# Side-chain swaps in a minibinder for L-rhamnose mutarotase

An arginine sits on a strand of L-rhamnose mutarotase from Pseudomonadota, offering a binder both a charged tip and a long stem to lie against. Just beyond it runs a loop with acidic and small polar residues. Here a 94-residue minibinder is varied against this site. All structures and binding outcomes come from computer modelling, and none has been measured.

Target sequence: MRSAWVMTLKPGQEASYKQKHDEIWPEMIDMLKAQGISNYSIYRHGLTLFAHLERDESATPDEAAFEELAQRWKEWMAPHMETHADLTPVVDHVEEVFRLD

Starting binder: REEIERAVEEVKEILREELGDDYEAEVTIFENKKGNDAARIEVRYRGALLPFQLAADDKGKVRAYSLFEARANKDEEVYLKIKEVKRKILKAMQ

Here is the predicted structure of the unmutated complex.
Amino acid sequence: MRSAWVMTLKPGQEASYKQKHDEIWPEMIDMLKAQGISNYSIYRHGLTLFAHLERDESATPDEAAFEELAQRWKEWMAPHMETHADLTPVVDHVEEVFRLD
Amino acid sequence: REEIERAVEEVKEILREELGDDYEAEVTIFENKKGNDAARIEVRYRGALLPFQLAADDKGKVRAYSLFEARANKDEEVYLKIKEVKRKILKAMQ
């Protein structure tokens, strides 16, 4: 399965956002792999972030096991992004208009 | 197959109870790469999208999995509602 979405950076946070992903926590990589995620890319144009990933739909991770980690990452990244009050990034979904396999 | 269909109906009941008539749900039932029954569910509510998956294990027990940070738009009220709906579905399918 493929998924794509858009997020928004706060002004001036472009470099910090990239640096924190360049230095992504090893346990975050483990969590993403456990969720069956691959081909995960985030692109930036201005303050707009475009994300795309693929997921192996046979992956059945225990989401409760990652709840604390996901919360810590969310808090770590929140200063750089437009977020809801609970620090979850505001996400705009996009429609897939073309695919070549 | 009957287990995944029953689970889908349970999710639909939660959706109707929480969101009333003001949502759309697209459900796709399929067999995953491990040969287990699964359902891909995309819920749309007032401009927000909540995608998640149900999957049966080798014993036929169905669980729900949230598929990313694919949540509500900038409307905080819609966001909080979708977040609560997601929590209820994940808990019900544990």
């Amino acid at each position: 399965m493929r998924s794509a979405w858009v997020m928004t950076l706060k002004p001036g946070q472009e470099a910090s956002y990239k640096q924190k992903h360049d230095e992504i926590w090893p346990e975050m990589i483990d969590m993403l792999k456990a969720q069956g995620i691959s081909n995960y890319s985030i692109y930036r144009h201005g303050l707009t972030l475009f994300a795309h990933l693929e997921r192996d739909e046979s992956a059945t991770p225990d989401e409760a096991a990652f709840e604390e980690l996901a919360q810590r990452w969310k808090e770590w990244m929140a200063p750089h992004m437009e977020t809801h009050a609970d620090l979850t990034p505001v996400v705009d979904h996009v429609e897939e208009v073309f695919r070549l396999d | 197959r009957e287990e995944i269909e029953r689970a889908v109906e349970e999710v639909k009941e939660i959706l109707r109870e929480e969101l009333g008539d003001d949502y759309e749900a697209e459900v796709t039932i399929f067999e995953n790469k491990k040969g287990n029954d699964a359902a891909r569910i995309e819920v749309r509510y007032r401009g927000a999208l909540l995608p998640f998956q149900l999957a049966a294990d080798d014993k036929g027990k169905v669980r729900a999995y949230s598929l990313f940070e694919a949540r509500a738009n900038k409307d905080e009220e819609v966001y909080l509602k979708i977040k609560e709906v997601k929590r209820k579905i994940l808990k019900a399918m544990q």

That arginine is the target's R55, which binder residues Q53 and L67 contact at the start. Elsewhere, E76, Y79 and K83 on the binder's second helix meet the target loop from H84 to T88. Every swap is in the binder, and each mutant is built on and compared with the running best, initially the starting design.

1. Q: What does K83A do in the second helix? A: Computed binding goes down. The binder's K83 forms a salt bridge with target D86, whereas alanine makes no lasting contact. Losing that charge pair is the likely cost, and the lysine stays.

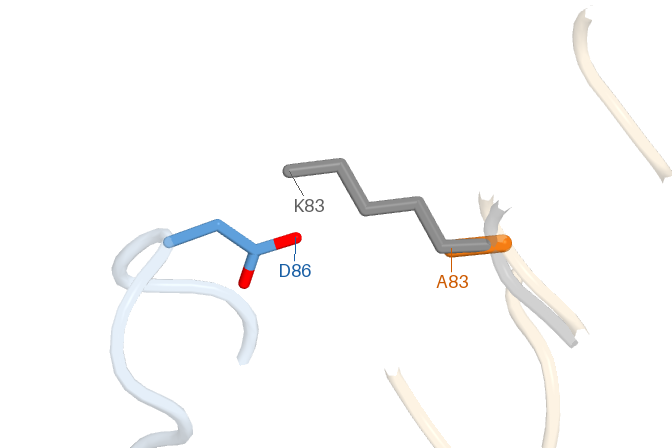
K83A beside target D86, with the old side chain in gray, the new one in orange and target residues in blue. The close-ups each come from a single predicted structure, whose polar contacts are dashed; the text counts only contacts that most of the models share.

2. Q: How does the loop swap A70Q fare? A: It is predicted to impair binding. The binder's A70 has no stable contact with the target, and the mutant cannot be placed reliably, so the contacts leave this result unexplained.

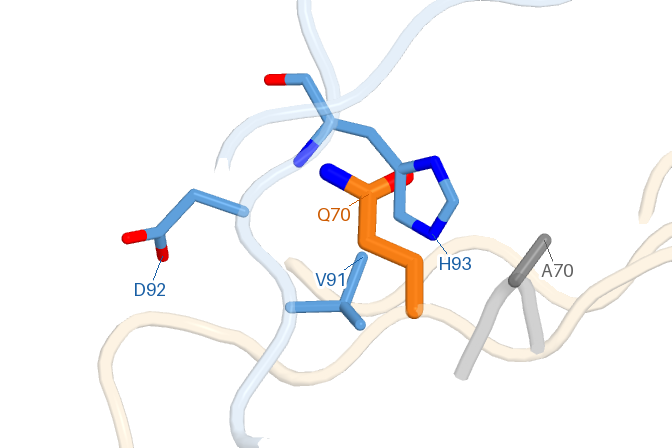
A70Q, laid onto the earlier design's pose, with target V91, D92 and H93.

3. Q: What happens when Y65E is paired with Y79M? A: Predicted affinity falls sharply. On the binder's fourth strand, Y65 rests against target T60 and P61. Its helix residue Y79 lies along target H84, D86 and T88, hydrogen bonding to D86 and T88. The mutant's pose is uncertain. Losing these rings plausibly matters, but the cost cannot be divided between the swaps.

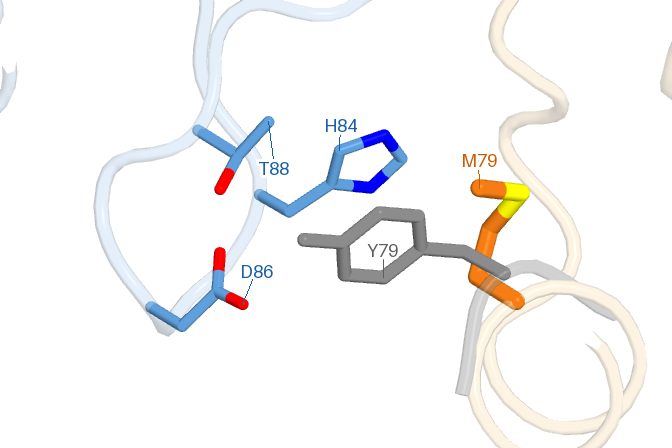
Y79M, laid onto the earlier design's pose, with target H84, D86 and T88.

4. Q: What about Y65S with F68G? A: This mutant is inferior by the score. Serine only grazes target P61 and E63, while glycine gives up the loop phenylalanine's packing against target S3 and L53. Target R55 also loses its hydrogen bond from binder Q53 and its packing with binder L67, though it gains a bond to the L67 backbone. The small replacements probably leave too much surface uncovered.

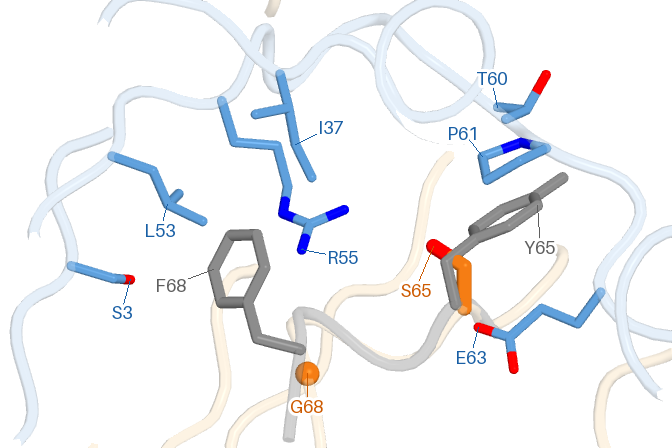
Y65S and F68G with target S3, I37, L53, R55, T60, P61 and E63.

5. Q: How do F30R and F68L work together? A: The mutant is expected to be a weaker binder. Beforehand, F30 on the binder's first strand leans on target E57, and F68 meets target S3 and L53. Either ring could be missed, but there is no dependable pose to show what the replacements do.

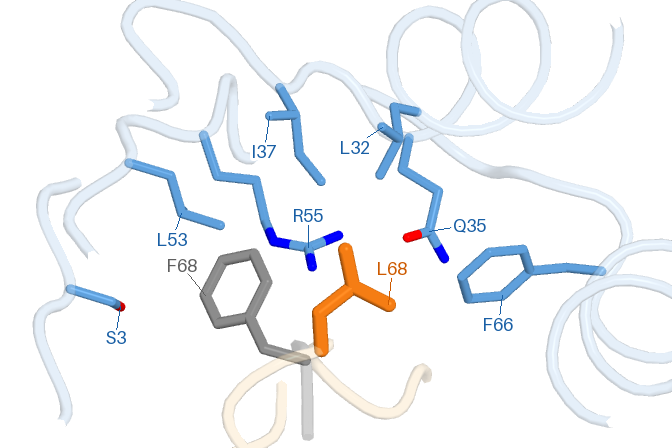
F68L with target S3, L32, Q35, I37, L53, R55 and F66.

6. Q: What comes of L49Y plus E69Q? A: Computed binding goes up, and both swaps enter the running best. Tyrosine on the third strand keeps leucine's contact with target H93, and the loop glutamine settles against target T88, which glutamate only brushed. Binder R71 gains a hydrogen bond to H93, while binder Y65 slips off target P61. A ring may suit the histidine, or a neutral amide may pack more easily than a charge, but neither swap is tested alone.

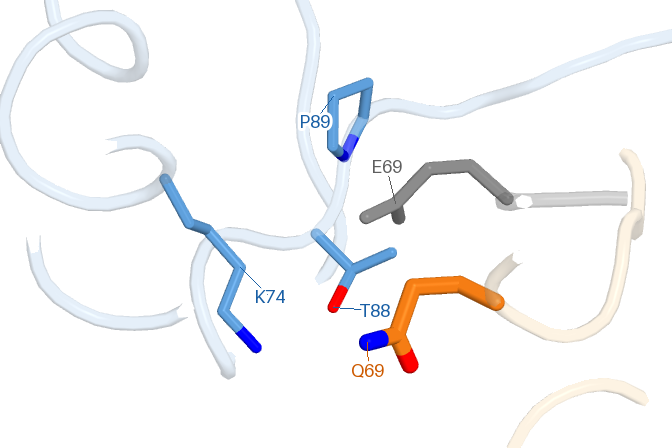
E69Q with target K74, T88 and P89.

7. Q: Where do Q53D and A72W lead? A: Predicted affinity falls. On the third strand, Q53 hydrogen bonds to target R55 and lies against target E57. Aspartate forms a salt bridge with R55 instead, but the bridge between binder R40 and E57 disappears, perhaps because the added acid disturbs this acidic neighborhood. The loop tryptophan keeps alanine's backbone hydrogen bond with target V91.

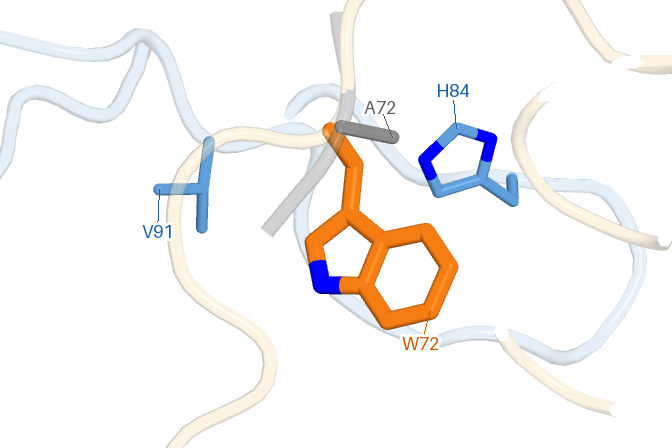
A72W with target H84 and V91.

8. Q: And A72W on its own? A: It is inferior by the score. This time the backbone bond to target V91 is lost, and tryptophan only skims target H84, V91 and D92. Binder Q69, K74 and E76 lose contacts too, suggesting that the bulk unsettles its surroundings. The previous mutant's decline therefore cannot be pinned on Q53D.

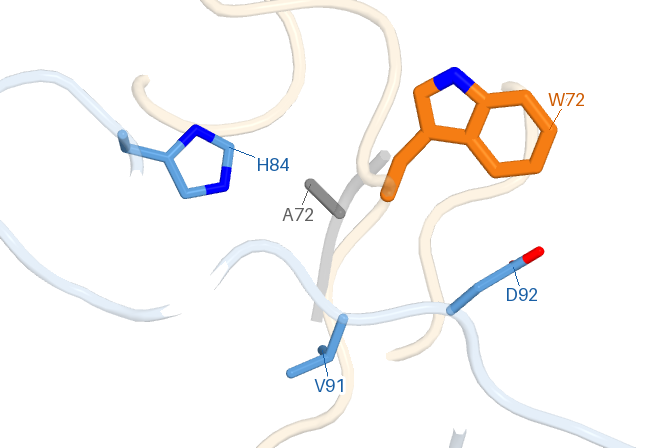
A72W with target H84, V91 and D92.

9. Q: What is the effect of A56K on the third strand? A: It is predicted to improve binding and is carried forward. Alanine has no lasting target contact, lysine just reaches target T60, and binder Y65 regains target P61. A positive charge may suit this acidic stretch of the target, although so faint a contact explains little.

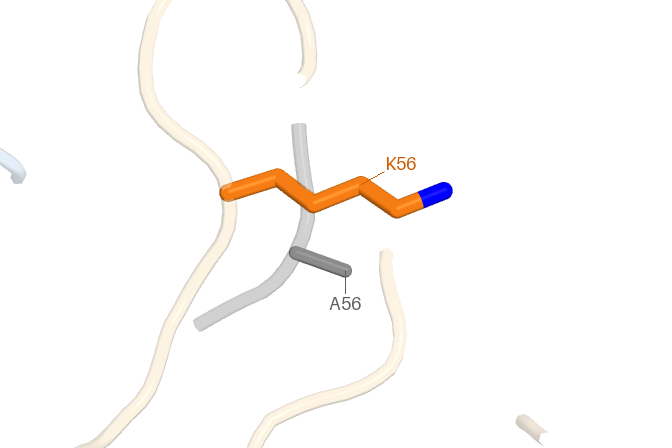
A56K, with no target residue close enough to be drawn.

10. Q: How does F68I combine with K74M? A: Computed binding goes down. F68 has no steady contact in the running best, and isoleucine only brushes target S3 and W5. Methionine trades the loop lysine's salt bridge with target E82 for packing against target V90, and binder R71 loses hydrogen bonds to target S3 and H93. Those polar losses may outweigh the new nonpolar contact.

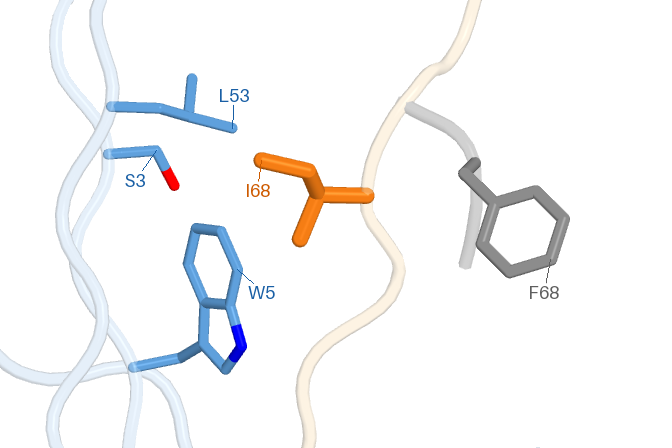
F68I, with the old binder laid onto the new pose, beside target S3, W5 and L53.

11. Q: What follows from F68A and E76H? A: The mutant is expected to be a much weaker binder. Binder E76 hydrogen bonds to target H84 and the backbone of A85, a job that histidine may do poorly compared with a carboxylate. However, the new pose is unreliable, and removing the F68 ring may also contribute.

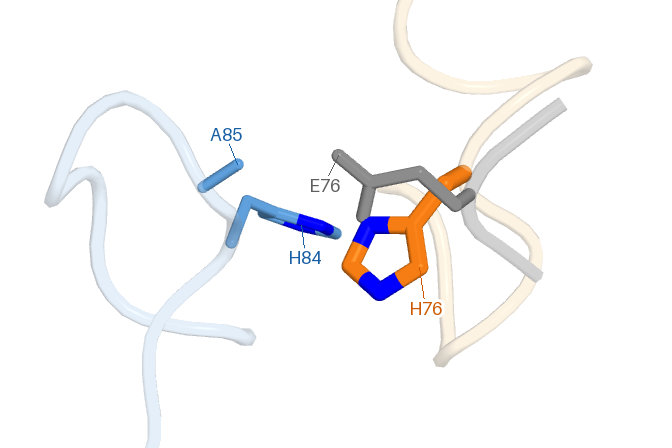
E76H with target H84 and A85.

12. Q: What does Q53F change? A: Predicted affinity rises, making this the running best. Phenylalanine gives up glutamine's hydrogen bond to target R55 and lies against both R55 and E57, whose long side chains probably make a good bed for a flat ring. The backbone of binder S66 switches its bond from target E63 to R55, binder N32 bonds to the E57 backbone, and binder L67 reaches target M1.

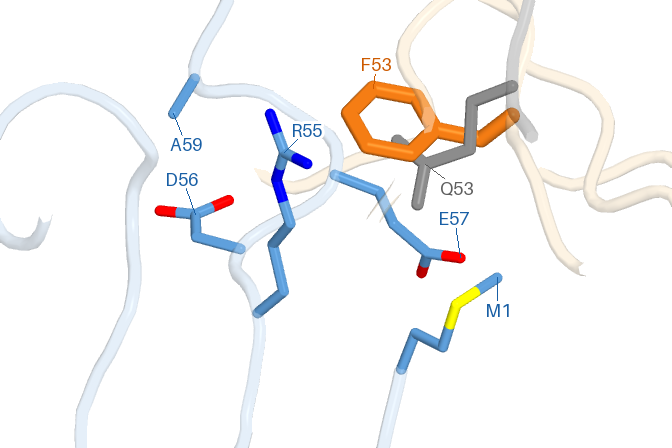
Q53F with target M1, R55, D56, E57 and A59.

13. Q: How does the design respond to L67G? A: The swap is predicted to impair binding. The loop leucine sits against target M1 and R55, whereas glycine offers a backbone hydrogen bond to target E63. Binder F53 and S66 pick up contacts, but N32 loses its bond to target E57. The gains apparently cannot replace leucine's nonpolar bulk.

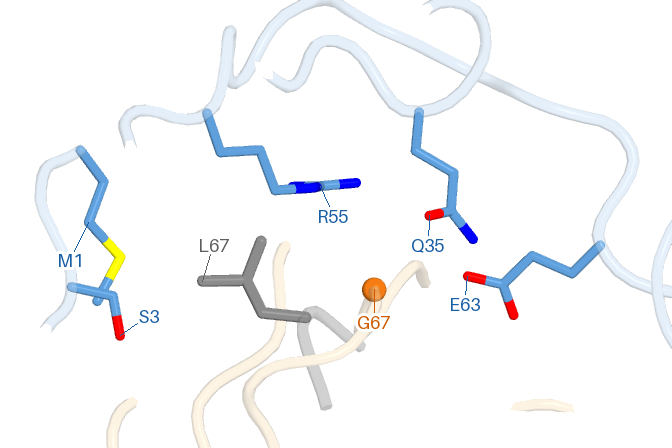
L67G with target M1, S3, Q35, R55 and E63.

14. Q: What does R44Y do on the second strand? A: Computed binding is about the same, and the running best keeps its arginine. A salt bridge with target E95 gives way to a light touch on target H93, which suggests that this charge pair is not essential.

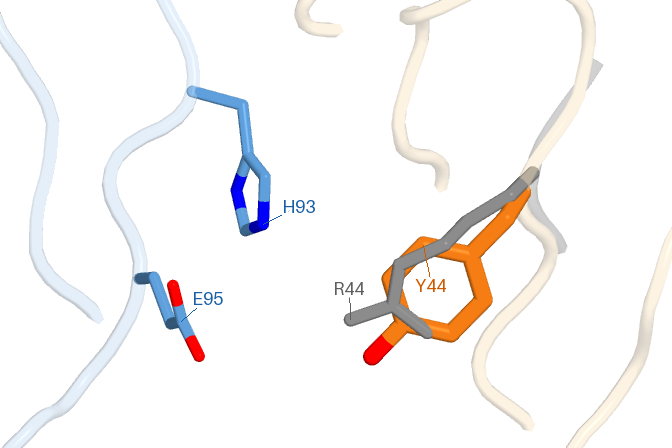
R44Y with target H93 and E95.

15. Q: What happens with E76L and Y79L in the second helix? A: Predicted affinity falls steeply. Both leucines still touch target H84, but the hydrogen bonds from E76 to target H84 and A85, and from Y79 to target D86 and T88, are gone. This polar loop seems to need bonding partners as well as cover, though each swap's share is unknown.

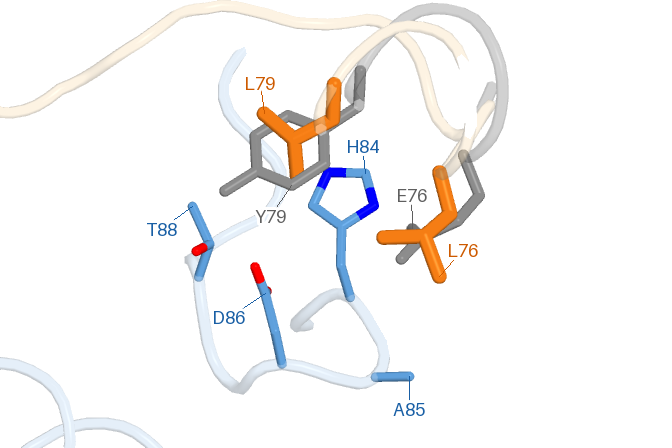
Y79L and E76L with target H84, A85, D86 and T88.

16. Q: How does the loop swap N73S compare? A: It is roughly level by the score and is not kept. Asparagine pairs backbone to backbone with target V91, while serine's backbone bonds to target H84. Both contacts use the binder's main chain, which may be why this side-chain change matters little.

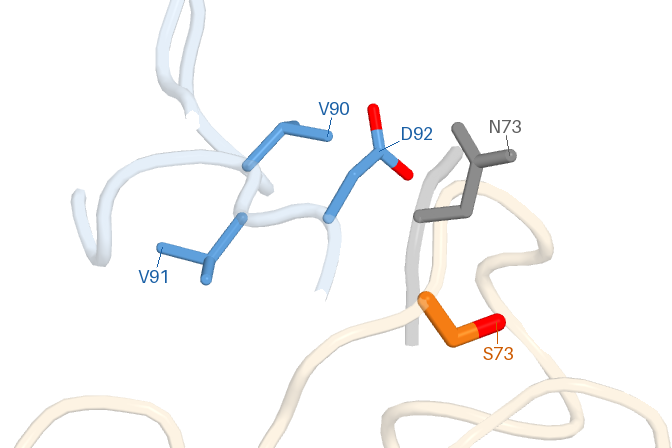
N73S with target V90, V91 and D92.

17. Q: What do S66V and R71P do together? A: The mutant is superior by the score and becomes the running best. Valine keeps serine's backbone bond to target R55, proline gives up arginine's contact with target H93, and binder L67 gains target S3. The contacts hardly explain the gain. Valine may favor the fourth strand's shape, or proline may stiffen the loop.

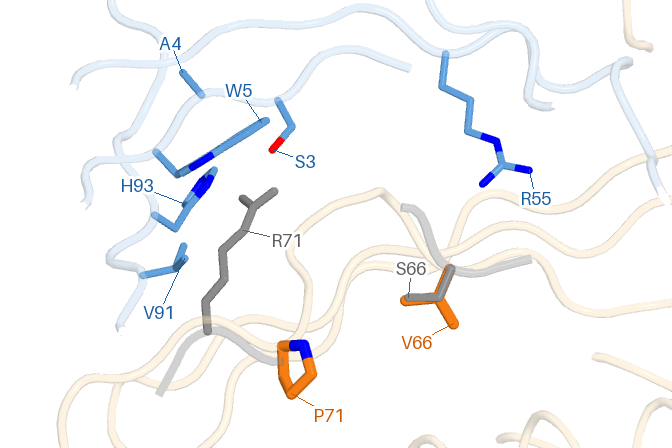
R71P and S66V with target S3, A4, W5, R55, V91 and H93.

18. Q: What is the result of K33L with R44S? A: Computed binding goes down, so neither is kept. Like the loop lysine, leucine only skims target D56 and S58. Serine drops the salt bridge to target E95, while binder L67 loses target M1 and S3, and binder F68 loses target W5. Since R44Y sheds the same bridge without clear cost, the lost packing is the likelier cause.

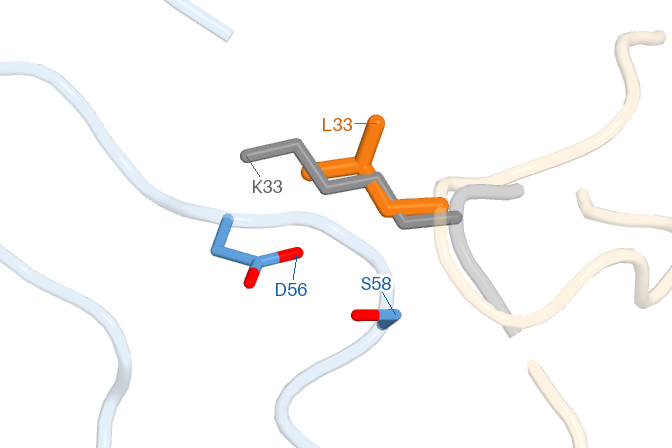
K33L with target D56 and S58.

The best design overall is mutant 17, which carries L49Y, Q53F, A56K, S66V, E69Q and R71P. It is expected to be a far stronger binder than the start, and its interface is modelled with confidence.

Final binder: REEIERAVEEVKEILREELGDDYEAEVTIFENKKGNDAARIEVRYRGAYLPFFLAKDDKGKVRAYVLFQAPANKDEEVYLKIKEVKRKILKAMQ

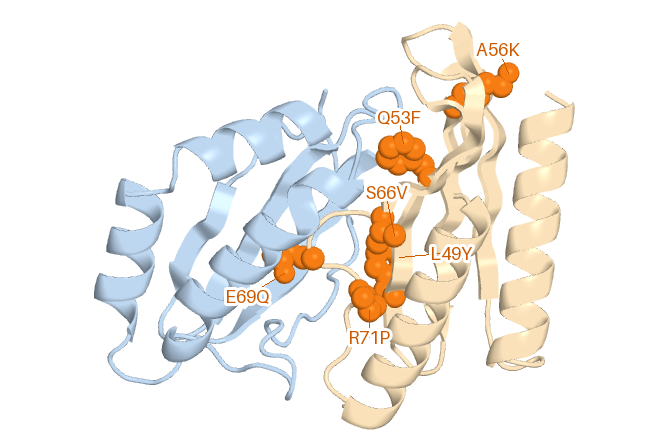
The final complex, with the target in pale blue, the binder in pale orange and side chains that differ from the start as orange spheres.

Around the target's R55, the predictions favor broad aromatic and nonpolar side chains. Binder F53 covers target R55 and E57, L67 spans target M1, S3, L53 and R55, and Y65 lies along target T60, P61 and E63. Binder F68 ends up among target W5, L32, I37, Y40 and L53. Every mutant replacing it is inferior by the score, although each includes another swap.

At the target's H84 to T88 loop, the predictions favor polar partners on the binder: a carboxylate at 76, a tyrosine at 79 and a positive charge at 83. Beside target V91, they prefer a small residue at binder position 72, with the neighboring backbone supplying the hydrogen bond. Binder K56 is also favored, while Y49 with Q69 and V66 with P71 are supported only as pairs.

The changes to avoid in the binder, by these predictions, are adding bulk at 70 or 72, stripping the large side chains from 65, 67 and 68, and replacing the second helix's polar contacts with nonpolar ones.